The target is a DUF6894 domain-containing protein from Sphingomonas.

Target sequence: MPRWYFHLYQAGDLLLDPEGVEIADLAEVRTRAVAWARDIIAADARNGALYLDTRLCVADDRGATVLDIAFADAIAVVPGRDTVA

Starting binder: SEEEYLEELIKEFKEAVENGDKKAAKKLFRAVVKTYLKVKGIKDSPEIGLIRLKFMHAVKKGDKEAMLKALEELLAQ

Computed backbone of the complex, before any changes:
Amino acid sequence: MPRWYFHLYQAGDLLLDPEGVEIADLAEVRTRAVAWARDIIAADARNGALYLDTRLCVADDRGATVLDIAFADAIAVVPGRDTVA
Amino acid sequence: SEEEYLEELIKEFKEAVENGDKKAAKKLFRAVVKTYLKVKGIKDSPEIGLIRLKFMHAVKKGDKEAMLKALEELLAQ
């Protein structure tokens, strides 16, 4: 089963995933990566913060980046009021 | 025993987190995960992968409570 590495980038700092995760194919990797970004955002929100400058970058076992998901793109921020200037 | 080793690793991990020793906490968390899977006789999984990711994010934030929560989530597996 292929192994994929879920690296985090925040403010230009790389948080390397040295372990990786076995997932059957890239389609499942994409689905899980979006869900995982949302899970982390939710946990952060529970503590009163959003770190939307974070990116989840998935690499294959060759080290090639196959997905790059910005936390800001994993969710929609819907304002409470229209603030169009 | 592996169970006694696991308990020792968890104690050391919690101490590293409380002391703000991020490097030690990262090394110890990896050892805790590996040893826990062996003790429980379960294989690594995407669910464990998410827990590792949450832990690394907590380390970056310096969020000791989130680091300990990642341990709690692991032990609930």
């Amino acid at each position: 089963m292929p192994r994929w590495y879920f690296h985090l980038y925040q403010a230009g700092d790389l948080l390397l995933d040295p372990e990786g995760v076995e997932i059957a194919d890239l389609a499942e990797v994409r689905t899980r990566a979006v869900a995982w970004a949302r899970d982390i955002i939710a946990a952060d929100a529970r503590n009163g913060a959003l770190y939307l400058d974070t990116r989840l970058c998935v690499a294959d076992d060759r080290g090639a980046t196959v997905l790059d998901i910005a936390f800001a793109d994993a969710i929609a921020v819907v304002p409470g009021r229209d603030t169009v200037a | 025993s592996e169970e006694e080793y696991l308990e020792e690793l968890i104690k050391e991990f919690k101490e590293a987190v409380e002391n703000g020793d991020k490097k030690a906490a990262k090394k110890l968390f990896r050892a805790v995960v590996k040893t826990y899977l062996k003790v429980k006789g379960i294989k690594d999984s995407p669910e464990i992968g998410l827990i590792r990711l949450k832990f690394m994010h907590a380390v970056k934030k310096g969020d000791k409570e989130a680091m300990l929560k990642a341990l709690e989530e692991l032990l609930a597996q």

Every structure and binding outcome here comes from computational prediction, with nothing measured in the laboratory.

## Candidate 1

We begin with R52V+K61R. The binder's R52 rests against target E19 and hydrogen-bonds to the G20 backbone, while its K61 forms a salt bridge with target D44 and touches Y51.

Predicted binding is much weaker, so the starting design remains our reference, the best so far. The binder cannot be placed reliably. Valine's inability to make that hydrogen bond is a plausible cause, though either replacement could contribute.

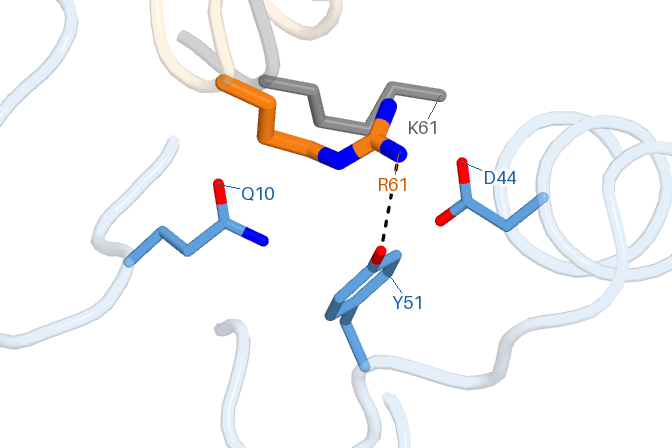
K61R near target Q10, D44 and Y51, with the old side chain gray, the new one orange and target residues blue. Dashes in these pictures mark polar contacts in a single prediction; the description keeps to bonds found in a majority of the models.

## Candidate 2

Next comes D44V+P46K. The binder's own D44 grazes target R3 and G20, and P46 nestles against target V21, R32 and W36.

The pair is predicted to diminish binding, and we drop it. Again the placement is uncertain. Lysine may be unwelcome beside positively charged R32, but the replacements are not tested separately.

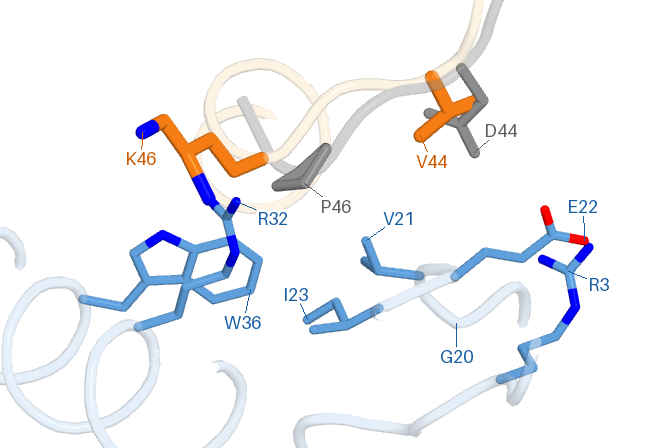
D44V+P46K near target R3, G20, V21, R32 and W36.

## Candidate 3

Now consider K60N+D63N. Binder K60 touches target L15 and pairs with D13, while binder D63 hydrogen-bonds to target N47.

Predicted binding is stronger, and this becomes the reference. N60 keeps L15, N63 only brushes N47, and binder K61 trades its salt bridge to target D44 for a hydrogen bond to Q10. Neutral amides may suit this edge, though the contacts offer no clear explanation.

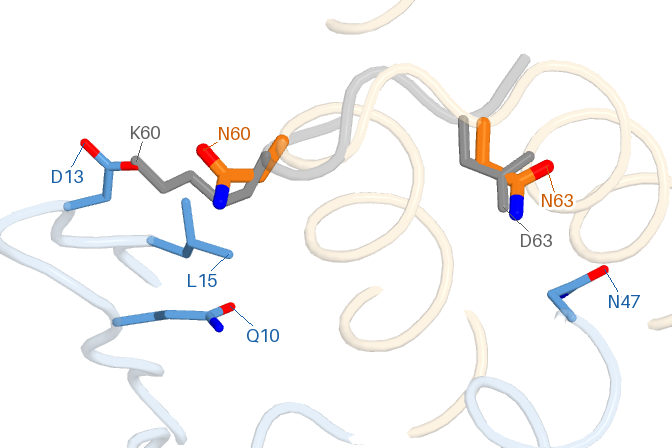
K60N+D63N with target Q10, D13, L15 and N47.

## Candidate 4

R30F+R52L replaces the binder arginines that meet target E19, R30 through a salt bridge and R52 through close contact.

The candidate ranks far lower, with no dependable placement, and is discarded. Stripping both positive charges from around a glutamate is probably costly, and R52's backbone hydrogen bond is again impossible.

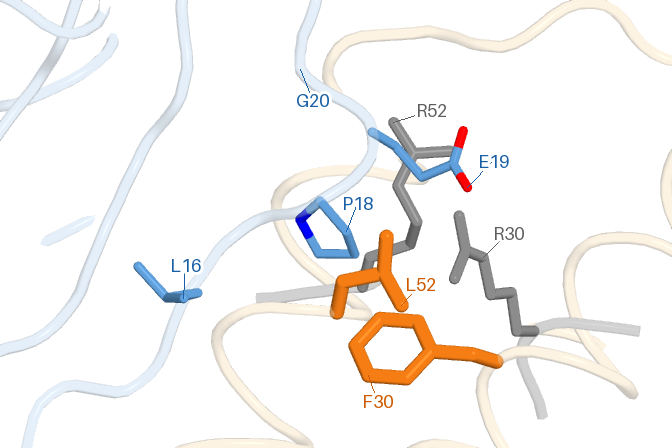
R30F+R52L beside target P18, E19 and G20.

## Candidate 5

In D44L+L50I, we change binder D44, which skims target G20, and L50, which lies against target W36 and D39.

This is expected to reduce affinity, so the reference stands. L44 stays peripheral, and I50 keeps W36 but loses D39. Isoleucine's branching near the backbone may fit poorly, although new contacts elsewhere cloud the picture.

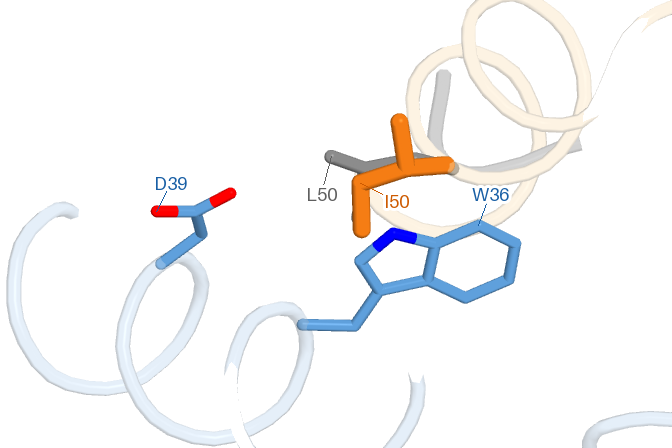
L50I beside target W36 and D39.

## Candidate 6

E47R+L50W alters the binder's salt bridge to target R32 along with the leucine facing W36 and D39.

Predicted binding is far weaker, and neither replacement is kept. R47 finds no lasting partner, while W50 still meets W36 and D39. Repulsion from R32, crowding by tryptophan, or both could be responsible.

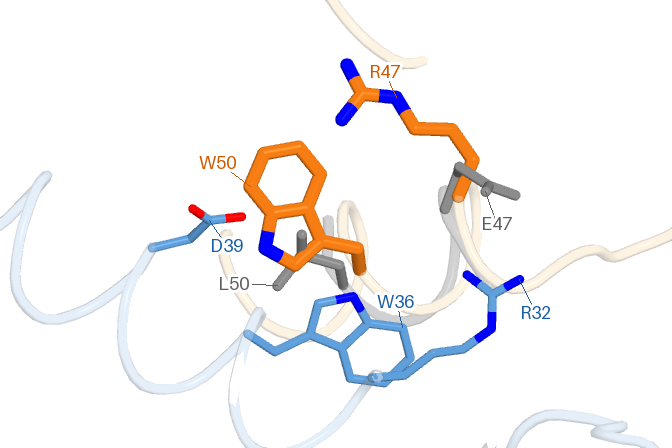
E47R+L50W with target R32, W36 and D39.

## Candidate 7

With R30Y+E47D, we change the binder residues that form salt bridges to target E19 and R32, respectively.

Predicted binding is essentially unchanged, so we keep the reference. Y30 leans on target P18 and E19, and D47 makes no consistent contact. Neither bridge looks essential, which casts suspicion on R52L in candidate 4.

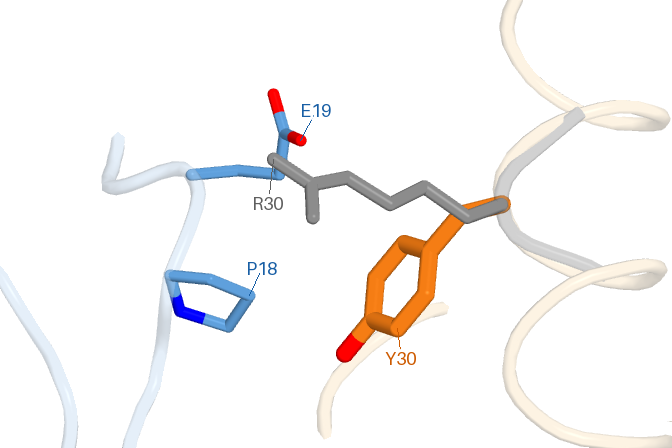
R30Y against target P18 and E19.

## Candidate 8

Here is a single replacement, K61V. The binder's lysine currently hydrogen-bonds to target Q10 and touches Y51.

It is predicted to boost binding, and we carry it forward. Valine retains Y51 without the hydrogen bond, and binder N63 settles against target N47. A compact hydrophobic group probably suits the aromatic ring better than a flexible, charged one.

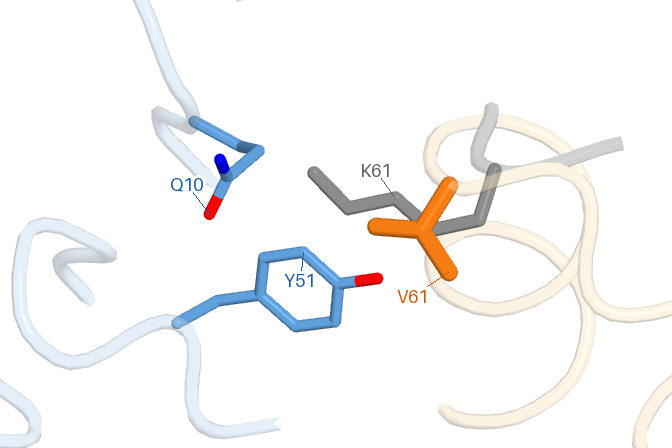
K61V with target Q10 and Y51.

## Candidate 9

V61F puts a ring where the binder's valine meets target Y51.

This ranks far lower, and valine stays. Phenylalanine reaches both Q10 and Y51, but binder H57 loses target L8 and binder N63 loses target N47. The larger side chain seems to displace its neighbours.

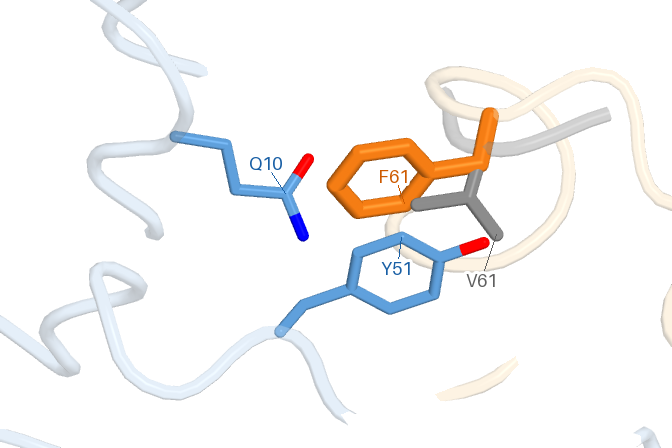
V61F with target Q10 and Y51.

## Candidate 10

We turn to L53Q+E65R. Binder L53 sits among target F6, L8, I40 and L56, whereas E65 hardly reaches target N47.

The pair is expected to reduce affinity and is set aside. Q53 hydrogen-bonds to the target backbone at F6 and L15 and touches D17 and W36, while R65 has no stable partner. Those polar bonds probably cannot repay the lost hydrophobic packing.

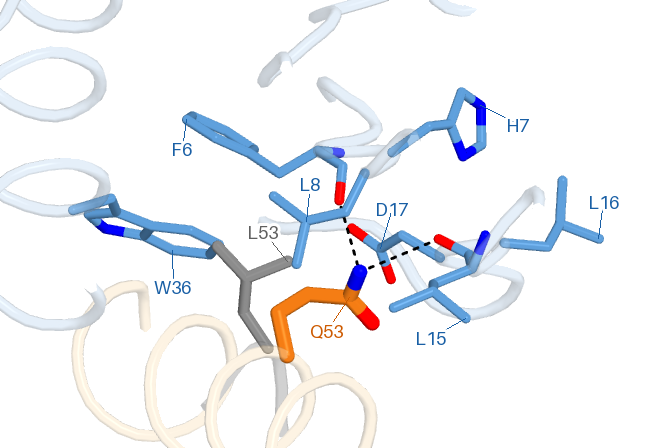
L53Q among target F6, L8, L15, D17 and W36.

## Candidate 11

L50G+N63M changes the binder's leucine against target W36 and its asparagine against target N47.

Predicted binding is stronger, giving us a new reference. G50 scarcely touches W36, and M63 contacts target D44 and N47. Binder K54 gains a salt bridge to target D39, and P46 reaches I23. Removing a side chain may let the helix seat better, but this pair alone cannot assign credit.

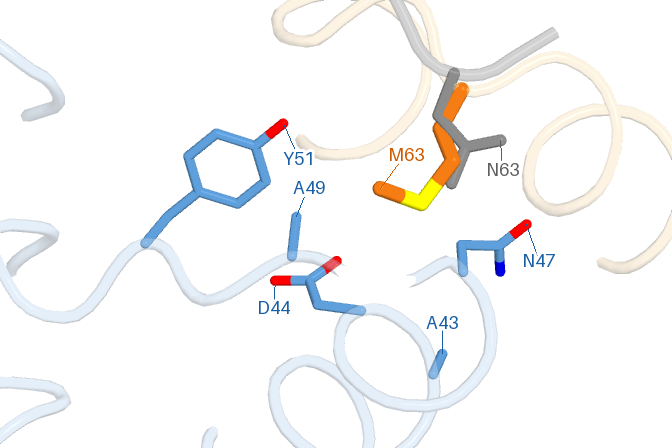
N63M near target D44, N47 and Y51.

## Candidate 12

E47D shortens the binder glutamate that pairs with target R32.

It ranks about the same, and the reference holds. Aspartate preserves the salt bridge this time, suggesting that length matters little here.

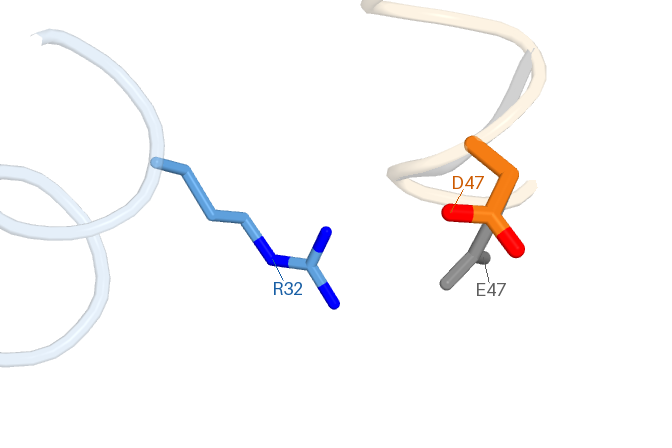
E47D opposite target R32.

## Candidate 13

M63N restores asparagine where the binder's methionine touches target D44 and N47.

This is expected to enhance affinity, and we adopt it. N63 keeps N47 and hydrogen-bonds to the target's A43 backbone, a bond methionine's side chain cannot donate. The design now differs from candidate 8 only by L50G, so glycine earns the credit for the earlier gain.

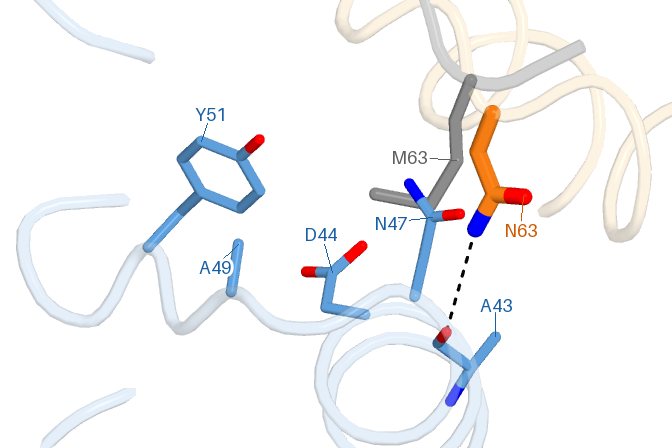
M63N near target A43, D44 and N47.

## Candidate 14

N60S trims a binder residue that now hydrogen-bonds to target Q10 and touches L15.

Predicted binding holds level, and N60 stays. Serine makes the same contacts, so either small polar residue appears adequate.

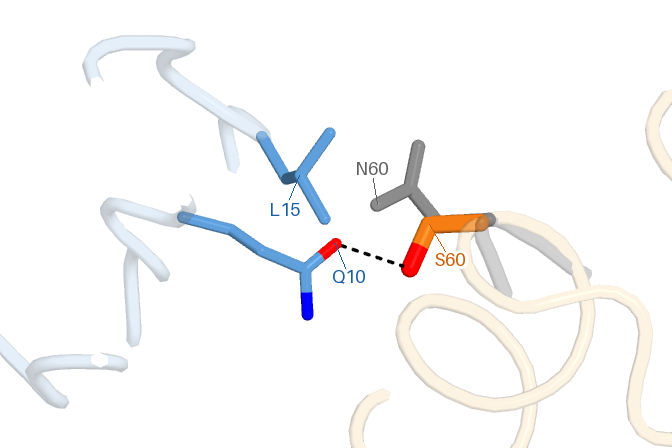
N60S with target Q10 and L15.

## Candidate 15

Now take L53F+A66G. Binder L53 is surrounded by target F6, L8, W36, I40 and L56, while A66 just brushes target A43.

The pair is predicted to diminish binding sharply, and we leave it behind. F53 retains only F6 and W36, and G66 makes no lasting contact. The pocket probably needs leucine's shape as well as its hydrophobicity, though glycine could also loosen the binder's last helix.

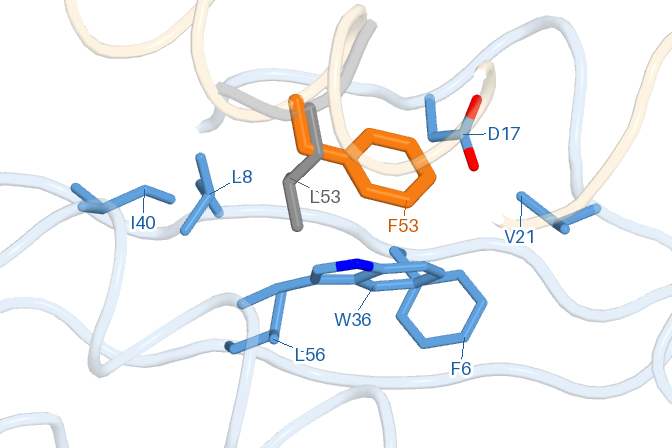
L53F among target F6, L8, W36, I40 and L56.

## Candidate 16

E47P puts proline in place of the binder's partner for target R32.

The ranking hardly moves, so the reference remains. Proline has no consistent target contact, again suggesting that this bridge is dispensable. Its position near the start of a helix may explain why proline is tolerated.

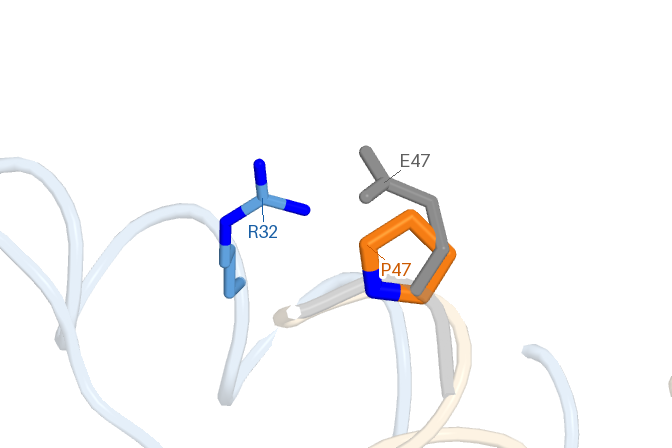
E47P near target R32.

## Candidate 17

E65M+A66V changes binder E65, which has no regular target partner, and A66, which lightly touches target A43.

Predicted binding is weaker, and we keep neither. M65 stays unengaged, while V66 presses on A43 and binder N63 loses its hydrogen bond there. Valine may be crowding out that bond.

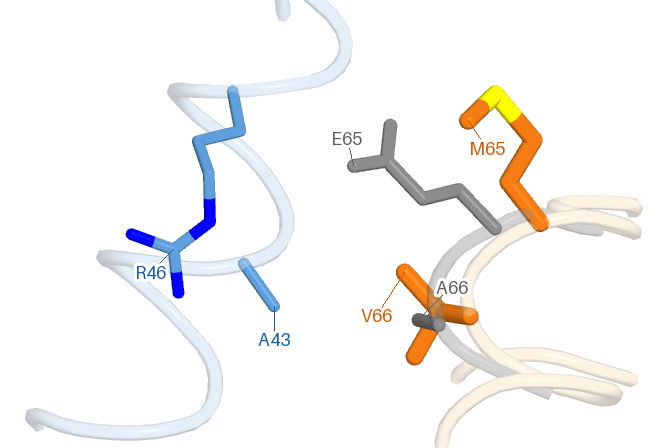
E65M+A66V near target A43 and R46.

## Candidate 18

In G50M+H57Y, binder G50 starts out grazing target W36, and H57 touches target I40 and hydrogen-bonds to D44.

The candidate ranks lower and is dropped. M50 contacts W36, while Y57 keeps histidine's partners and adds target L8, Q10 and F71. However, binder L53, K54 and M56 lose their packing against target L56, D39 and L8, respectively. Added bulk at either position may lift the helix.

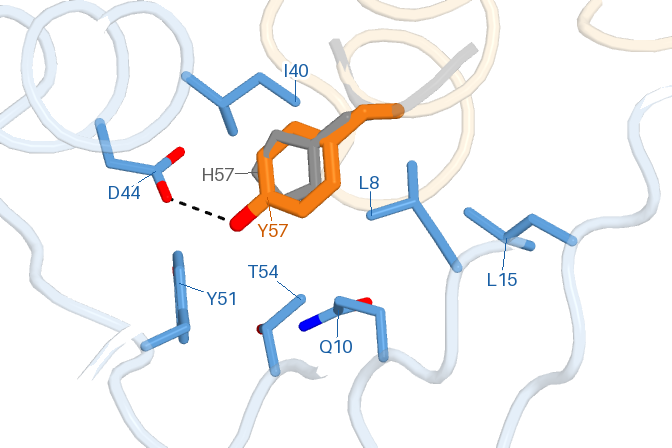
H57Y among target L8, Q10, I40 and D44.

## Candidate 19

E47Q+E65M neutralizes the binder glutamate paired with target R32 and replaces the unengaged E65.

Predicted binding is about equal, leaving the reference in place. Q47 loses the bridge, and M65 touches target R46. Methionine's apparent tolerance here points toward A66V as the problem in candidate 17.

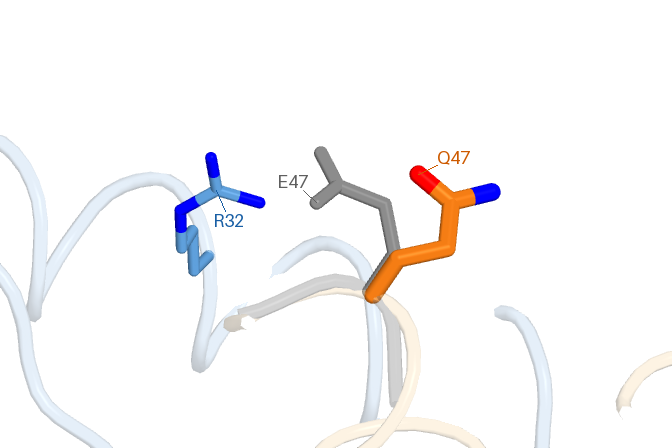
E47Q near target R32.

## What the target wants

The best design is candidate 13, carrying L50G+K60N+K61V+D63N. It ranks far higher than the start, and its interface is predicted with confidence.

Final binder: SEEEYLEELIKEFKEAVENGDKKAAKKLFRAVVKTYLKVKGIKDSPEIGGIRLKFMHAVNVGNKEAMLKALEELLAQ

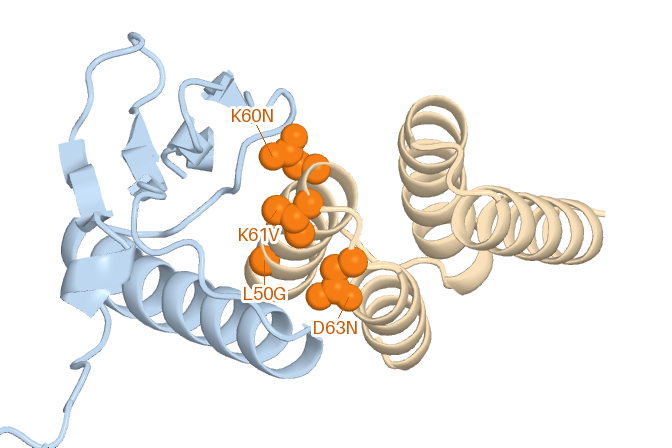
The final complex, with the target pale blue, the binder pale orange and side chains that differ from the start as orange spheres.

The predictions favor an interface carried by the binder's third helix. Leucine at 53 fills the target's hydrophobic pocket of F6, L8, W36, I40 and L56, with binder M56 alongside and P46 against target V21, I23 and R32. Binder R52 bonds to the target's G20 backbone, K54 pairs with target D39, and H57 bonds to target D44. These residues look worth keeping, although M56 and K54 are never varied and the others change only in pairs.

Around that core, the predictions favor small side chains: glycine at binder position 50 facing target W36, asparagine or serine at 60 for target Q10, valine at 61 against target Y51, and asparagine at 63 for the target's A43 backbone. Binder positions 30 and 47 appear more forgiving.

They disfavor an aromatic ring at binder position 61 and, less certainly, extra bulk at 50, 57 or 66, a polar or aromatic residue at 53, and the loss of R52. On this target, a side chain that gains contacts can cost its neighbours theirs.